A methionine on a helix of the target, a SirA family protein from Sulfolobaceae, sits in the middle of the site covered by this antibody Fv, with acidic residues on either side.

Target sequence: MSEEVDLTKQSGGCGANSPAVTLMKTWLEKGGNRNIKVVATPGVQVDQVEMWVAAMSEQGVKLIEKKIEDGKVVFTISLP

Starting Fv: VH: EVTLKESGPALVKPTQTLTLTCTFSGFSFSTSPVAIGWIRQPPGKALEWLANILWSGYKYYNPSLKNRLTISKDTSKNQVVLTMTNMDPVDTATYYCARTRTLGFDVWGQGTMVTVSS VL: DIQMTQSPSSLSASVGDRVTITCLASEDIHLELAWYQQKPGKAPKLLIYAASLLKSGVPSRFSGSGSGTDYTLTISSLQPEDFATYYCQQALDYPPTFGGGTKVEIK

This is the structural model for those sequences.
Amino acid sequence: MSEEVDLTKQSGGCGANSPAVTLMKTWLEKGGNRNIKVVATPGVQVDQVEMWVAAMSEQGVKLIEKKIEDGKVVFTISLP
Amino acid sequence: EVTLKESGPALVKPTQTLTLTCTFSGFSFSTSPVAIGWIRQPPGKALEWLANILWSGYKYYNPSLKNRLTISKDTSKNQVVLTMTNMDPVDTATYYCARTRTLGFDVWGQGTMVTVSS
Amino acid sequence: DIQMTQSPSSLSASVGDRVTITCLASEDIHLELAWYQQKPGKAPKLLIYAASLLKSGVPSRFSGSGSGTDYTLTISSLQPEDFATYYCQQALDYPPTFGGGTKVEIK
């Protein structure tokens, strides 16, 4: 049902390991019609997740919830 | 409606510093996860990216021009300012500011032509 | 830096023709590619992002495709208003870089 994407386990914040590439791959490979949880480190990762959701809003992606847990940011994102 | 507009001098002498201001409306850095960037285009030539500033304050510069560029923002005025030092005739171009939300520049200003000449 | 090579640099086509423009990246850009249209004296206009997603309001005769290093913009039936220069841009990594442009002339 719900899937967790943990960006904090990736060493790169740009290029092939960026949040945008990771989230796009998750959507394309595992499909939509679901919510996913995304765990990010405060700072540039969080900014990149927020920008990706805003950019993909035209395609139906929505931010459901944003929380801080144990010094990390946890997003719940709806993938259509 | 989202709009951006560039302002600054049309003529700059070699070695002088160029200061350009991008004033935008229809969104705010306080409410939107966006970035503003600067892109230039010499007459008849391709586009060249200069710098981005994120709403959070993170900044990115074209590494070939890094020592000449400074980008800053004023959130309360909805402005982004670019400075470029030591201008040369090869820097003659139309300078654009544009908005991005990571996947391309989705809204552009009309551009401002800057000529660098004695 | 990721270099973007665009071809052809110019082309002439008739109204109704299918037009194909190619963009080659120096490394895998993972579908992080945008296409822009620019008319003389105007700012660029975003047409396509993420290689194949049409920006709202862009006519359906425009399409994007590709993967890895090779990407294509297609205009299925060229219209008089499509006379412009087209640019690709990789959005994977800083610095974002543009192709050299393709000038489309109607003949």
């Amino acid at each position: 049902m719900s899937e967790e994407v943990d960006l904090t386990k990736q060493s790169g914040g740009c290029g092939a390991n960026s949040p945008a590439v990771t989230l796009m791959k998750t959507w394309l490979e595992k499909g939509g019609n679901r919510n996913i949880k995304v765990v990010a480190t405060p700072g540039v990762q969080v900014d990149q997740v927020e920008m990706w959701v805003a950019a993909m809003s035209e395609q139906g992606v929505k931010l459901i919830e944003k929380k801080i847990e144990d010094g990390k940011v946890v997003f719940t994102i709806s993938l259509p | 409606e989202v709009t951006l507009k560039e302002s600054g001098p049309a003529l700059v002498k070699p070695t002088q510093t160029l200061t350009l201001t991008c004033t935008f409306s229809g969104f705010s850095f306080s409410t939107s996860p966006v970035a503003i960037g600067w892109i230039r285009q010499p007459p008849g030539k391709a586009l060249e990216w200069l710098a981005n500033i994120l709403w959070s304050g993170y900044k990115y510069y074209n590494p070939s021009l890094k020592n000449r560029l400074t980008i800053s923002k004023d959130t309360s005025k909805n402005q982004v300012v670019l400075t470029m030092t030591n201008m040369d005739p090869v820097d003659t171009a139309t300078y654009y500011c544009a908005r991005t939300r990571t996947l391309g520049f989705d809204v552009w200003g009309q551009g401002t032509m800057v000529t660098v000449s004695s | 830096d990721i270099q973007m090579t665009q071809s052809p640099s110019s082309l002439s086509a008739s109204v109704g023709d299918r037009v194909t423009i190619t963009c080659l990246a120096s490394e895998d850009i993972h579908l992080e590619l945008a296409w822009y249209q620019q008319k003389p004296g105007k700012a660029p206009k975003l047409l396509i992002y993420a290689a194949s997603l049409l920006k709202s309001g862009v006519p359906s005769r425009f399409s994007g495709s590709g993967s890895g290093t090779d990407y294509t913009l297609t205009i299925s039936s060229l219209q008089p208003e499509d006379f412009a220069t087209y640019y690709c841009q990789q959005a994977l990594d800083y610095p974002p870089t543009f192709g050299g442009g393709t000038k489309v002339e109607i003949k």

Every structure and binding effect here is inferred by computation, and none has been observed experimentally. Antibody residues carry HC (heavy chain) or LC (light chain) and are numbered sequentially along each chain; unprefixed residues, like that methionine, Met51, are the target's. Each mutant is built on the template, meaning the best design so far.

HC P33A with LC D93I replaces a proline lying against Glu50 and Met51 and an aspartate resting on Gly15. Applied to the template, the pair is predicted to disfavor binding. The alanine keeps both neighbors, the isoleucine only grazes Gly15, and HC Leu103 leaves Ala55. New contacts elsewhere apparently don't compensate, and either substitution could be responsible.

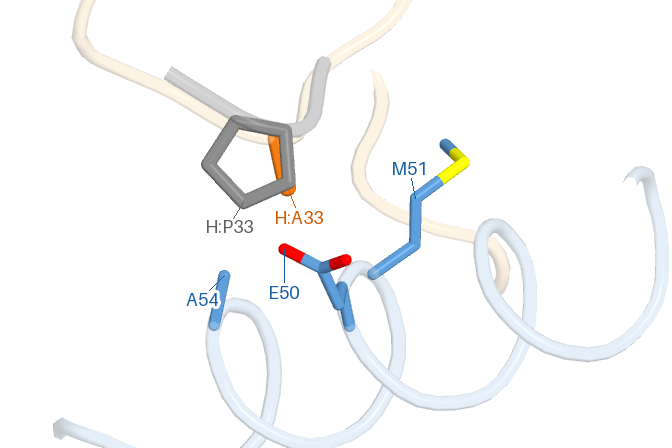
HC P33A beside Glu50, Met51 and Ala54, with the old side chain gray, the new one orange and target residues blue. Throughout, dashed lines are the polar contacts of just the one model drawn; the text goes by what most predictions agree on, which may be fewer bonds.

HC R101K with LC A91V changes an arginine touching Ala54 and Ala55 and an alanine with no steady target contact. This mutant is predicted to bind more avidly, and becomes the template. The lysine covers the same alanines, the valine makes no lasting contact, and HC Tyr58 gains a hydrogen bond to the Val44 backbone. Neither substitution can be credited separately.

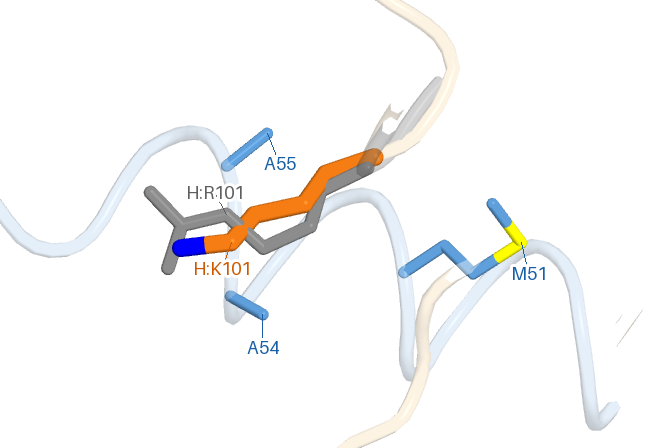
HC R101K near Met51, Ala54 and Ala55.

LC K55L removes a lysine that lies against Glu58 and forms a salt bridge with it. In the model, this seems to disfavor complex formation. Leucine hardly reaches Glu58, and LC Tyr49 loses its hydrogen bond there too, suggesting that this carboxylate needs polar partners.

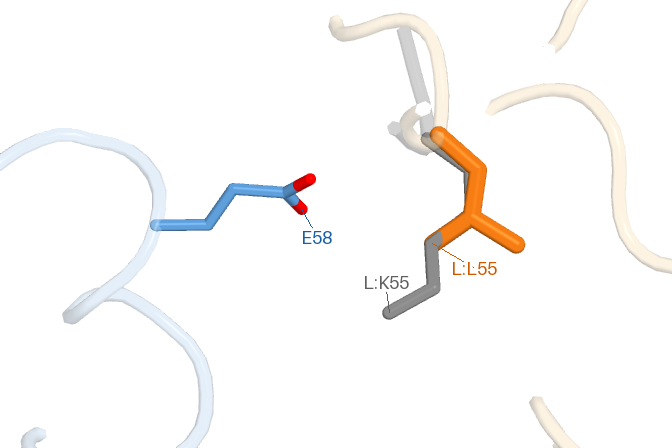
LC K55L next to Glu58.

HC P33G/W55S shrinks the proline against Glu50 and Met51 and a tryptophan spanning Asp47, Glu50 and Met51. Binding is expected to weaken sharply. Both replacements merely brush the helix, and HC Tyr58 loses its Asp47 contact and Val44 hydrogen bond. Together they probably leave too little surface against the target.

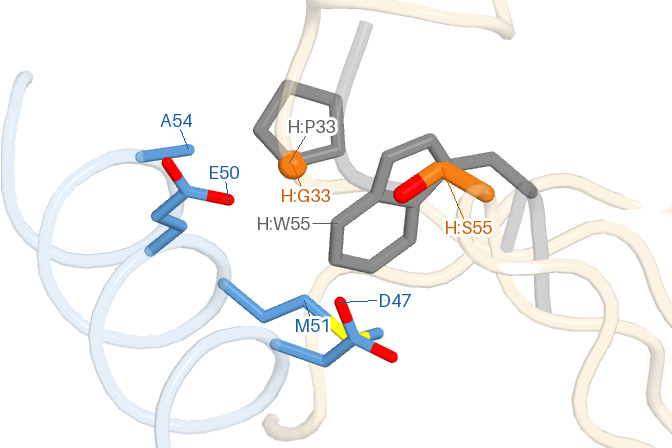
HC P33G/W55S facing Asp47, Glu50, Met51 and Ala54.

LC L54H alters a leucine that only skims Glu58 and Gln59. The complex is predicted to form about as readily, so the template stays. Histidine is equally peripheral, which may explain the indifference.

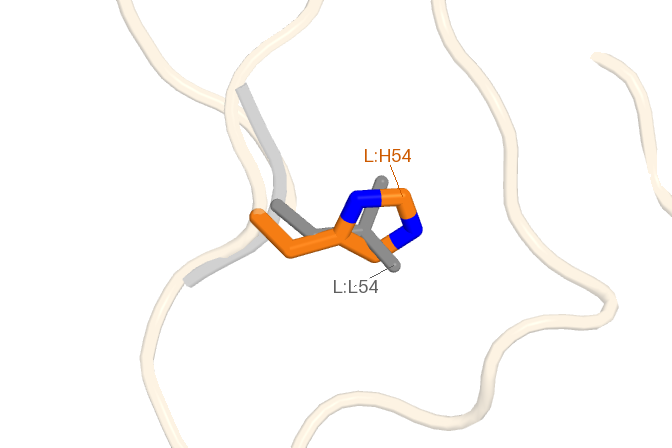
LC L54H, with no target residue close enough to draw.

HC V34M/K101V replaces a valine just reaching Met51 and the lysine over Ala54 and Ala55. Placed in the template, the pair shifts computed binding very unfavorably. No reliable bound structure emerges, so contacts can't explain the loss.

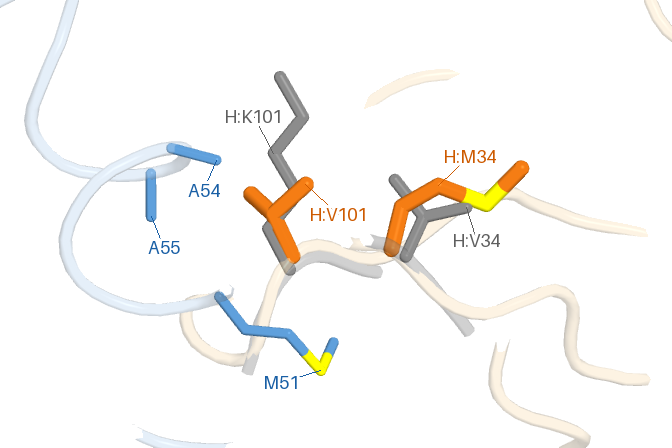
HC V34M/K101V with Met51, Ala54 and Ala55.

HC T102F with LC D93I changes a threonine against Met51 and an aspartate now grazing Cys14 and Gly15. The combination strongly disfavors predicted binding. Phenylalanine still meets Met51, isoleucine skims Gly15, LC Tyr49 reaches Met56, and HC Tyr58 loses its Val44 hydrogen bond. The ring may be too bulky, though LC D93I also appeared in an earlier unfavorable pair.

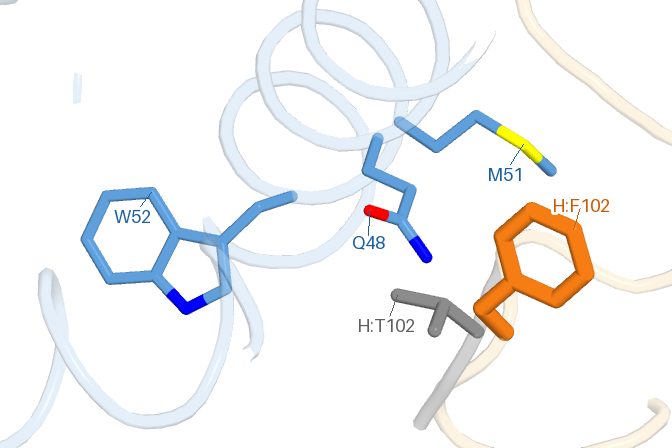
HC T102F among Gln48, Met51 and Trp52.

HC S56R replaces a serine hydrogen-bonded to Asp47. The mutant is expected to bind about as well as the template, and isn't kept. Arginine forms salt bridges with Asp47 and Glu50 but approaches Lys66, where repulsion may help cancel the gain.

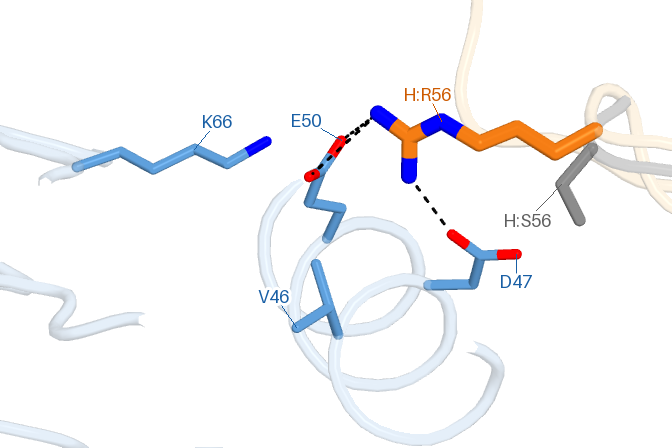
HC S56R near Val46, Asp47, Glu50 and Lys66.

HC T102L changes only the threonine against Met51. Relative to the template, it seems to favor the modelled complex, and is carried forward. Leucine touches Trp52 as well as Met51, so a longer aliphatic side chain probably fills this hydrophobic patch better. The improvement comes despite the loss of HC Tyr58's hydrogen bond to Val44.

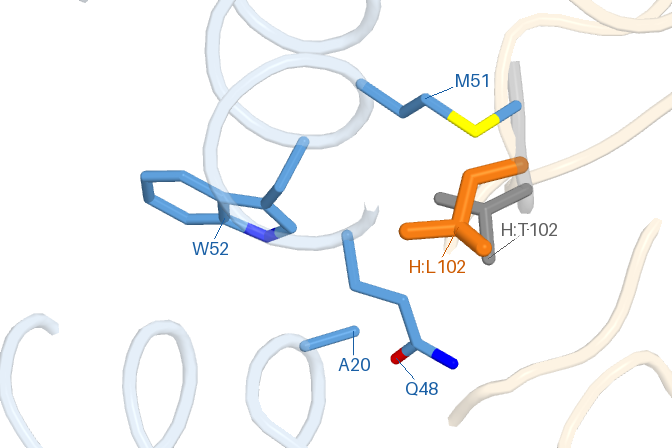
HC T102L among Ala20, Gln48, Met51 and Trp52.

LC Y49W/L54I replaces a framework tyrosine hydrogen-bonded to Glu58 and Gln59, plus the leucine skimming both. Contact with the target is expected to weaken. Tryptophan settles against Ala55 without those bonds, isoleucine has no steady partner, and the LC Ser56 backbone releases Glu58. Losing the tyrosine hydroxyl is a plausible cause, though it isn't tested separately.

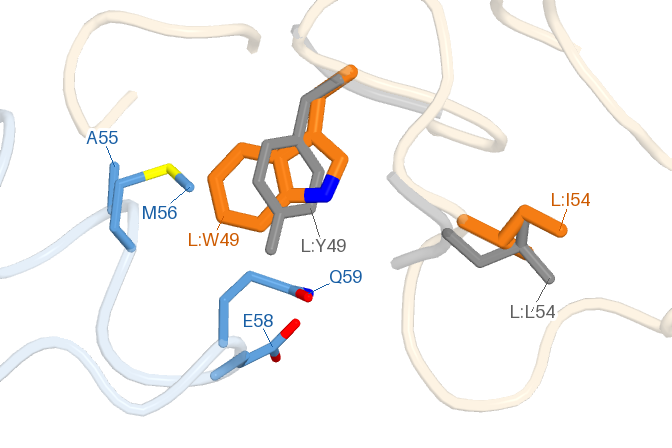
LC Y49W/L54I beside Ala55, Met56, Glu58 and Gln59.

LC A50I/L92Y enlarges an alanine just reaching Met24 and a leucine resting on Gly15. The complex is predicted to form far less readily. Isoleucine meets Met56, and tyrosine covers Gly15, Ala16 and Val21, hydrogen-bonding to the Ala16 backbone. However, HC Leu102 loses Trp52, LC His30 loses Ala16, and LC Tyr49 loses its Glu58 bond. The added bulk may push existing contacts apart.

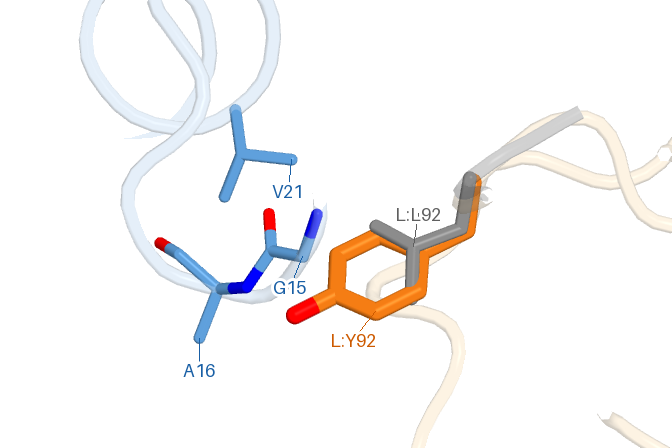
LC L92Y against Gly15, Ala16 and Val21.

LC S56N changes a serine whose backbone hydrogen-bonds to Glu58. It leaves computed binding about where it was, and the serine stays. Asparagine retains that bond and adds side-chain packing and hydrogen bonding with Glu58, perhaps worth no more than the interactions with water they replace.

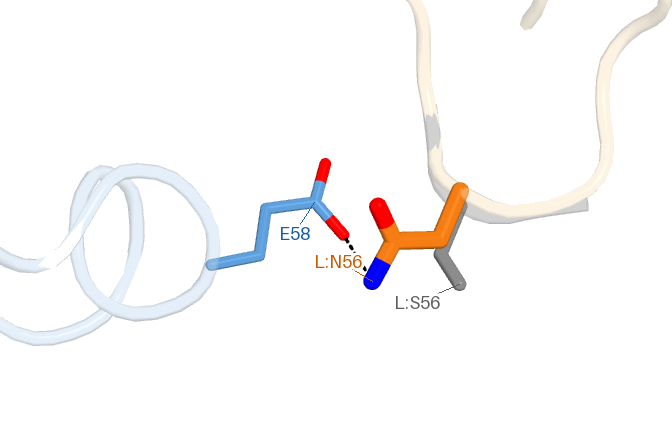
LC S56N next to Glu58.

HC K101Y swaps the lysine over Ala54 and Ala55 for an aromatic residue. It is predicted to be binding-neutral and isn't adopted. Tyrosine covers both alanines, suggesting that positive charge is dispensable here. Any benefit may be offset as HC Pro33 loses Met51 and HC Leu102 loses Trp52.

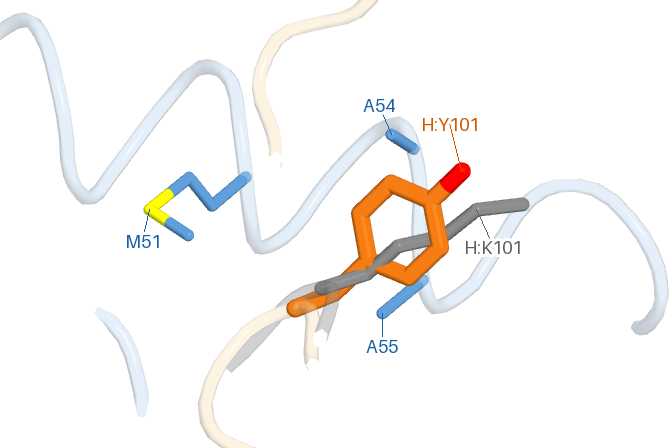
HC K101Y near Met51, Ala54 and Ala55.

HC W55Y replaces the tryptophan spanning Asp47, Glu50 and Met51. This mutant is predicted to bind more avidly, and becomes the template. Tyrosine stays against Asp47 and Met51 while hydrogen-bonding to Asp47 and Glu50. HC Pro33 also gains contact with Ala54, and LC Lys55 with Glu58. A ring bearing a hydroxyl probably suits this boundary between methionine and carboxylates.

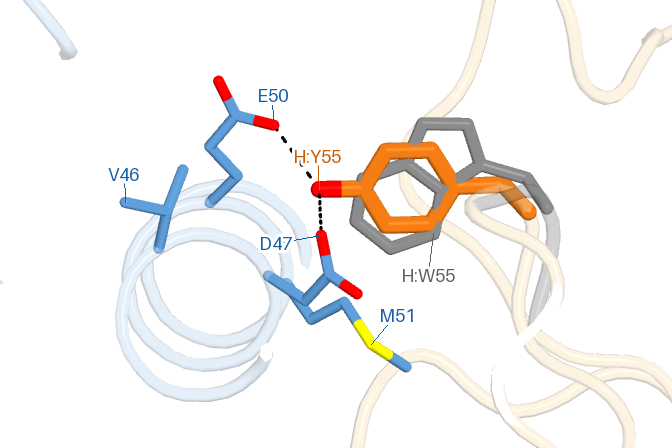
HC W55Y facing Val46, Asp47, Glu50 and Met51.

HC Y58L changes a tyrosine lying across Gly43, Val44 and Asp47. Modelled complex formation seems unaffected, and the template stands. Leucine touches only Val44, so the ring's other contacts may contribute little.

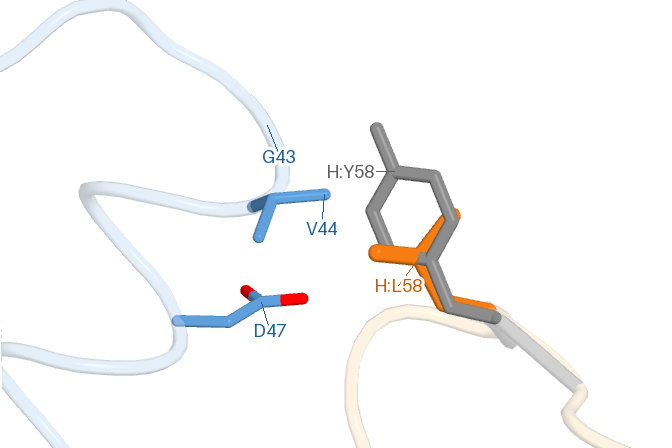
HC Y58L beside Gly43, Val44 and Asp47.

The best design overall carries HC W55Y/R101K/T102L and LC A91V. It is predicted to bind far better than the starting Fv, with a confidently modelled interface.

Final Fv: VH: EVTLKESGPALVKPTQTLTLTCTFSGFSFSTSPVAIGWIRQPPGKALEWLANILYSGYKYYNPSLKNRLTISKDTSKNQVVLTMTNMDPVDTATYYCARTKLLGFDVWGQGTMVTVSS VL: DIQMTQSPSSLSASVGDRVTITCLASEDIHLELAWYQQKPGKAPKLLIYAASLLKSGVPSRFSGSGSGTDYTLTISSLQPEDFATYYCQQVLDYPPTFGGGTKVEIK

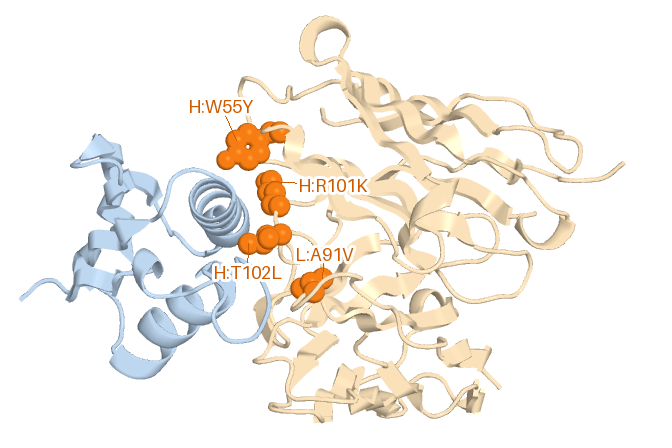
The final complex, with the target pale blue, the Fv pale orange and the substituted side chains as orange spheres.

The predictions favor hydrophobic cover around Met51 and polar partners for the flanking acids. The clearest preferences are leucine at HC 102, against Gln48, Met51 and Trp52; tyrosine at HC 55, bonding to Asp47 and Glu50; and lysine at LC 55, paired with Glu58. HC Pro33, HC Leu54 and HC Leu103 complete the packing along the helix, and LC Tyr49 bonds to Glu58 and Gln59. HC 101 accepts lysine or tyrosine, and HC 58 tyrosine or leucine.

The predictions argue against stripping Glu58 of its polar partners. On the evidence of paired substitutions only, they also disfavor shrinking HC 33 and HC 55 together, enlarging LC 50 and LC 92 together, HC V34M/K101V, and both combinations containing LC D93I.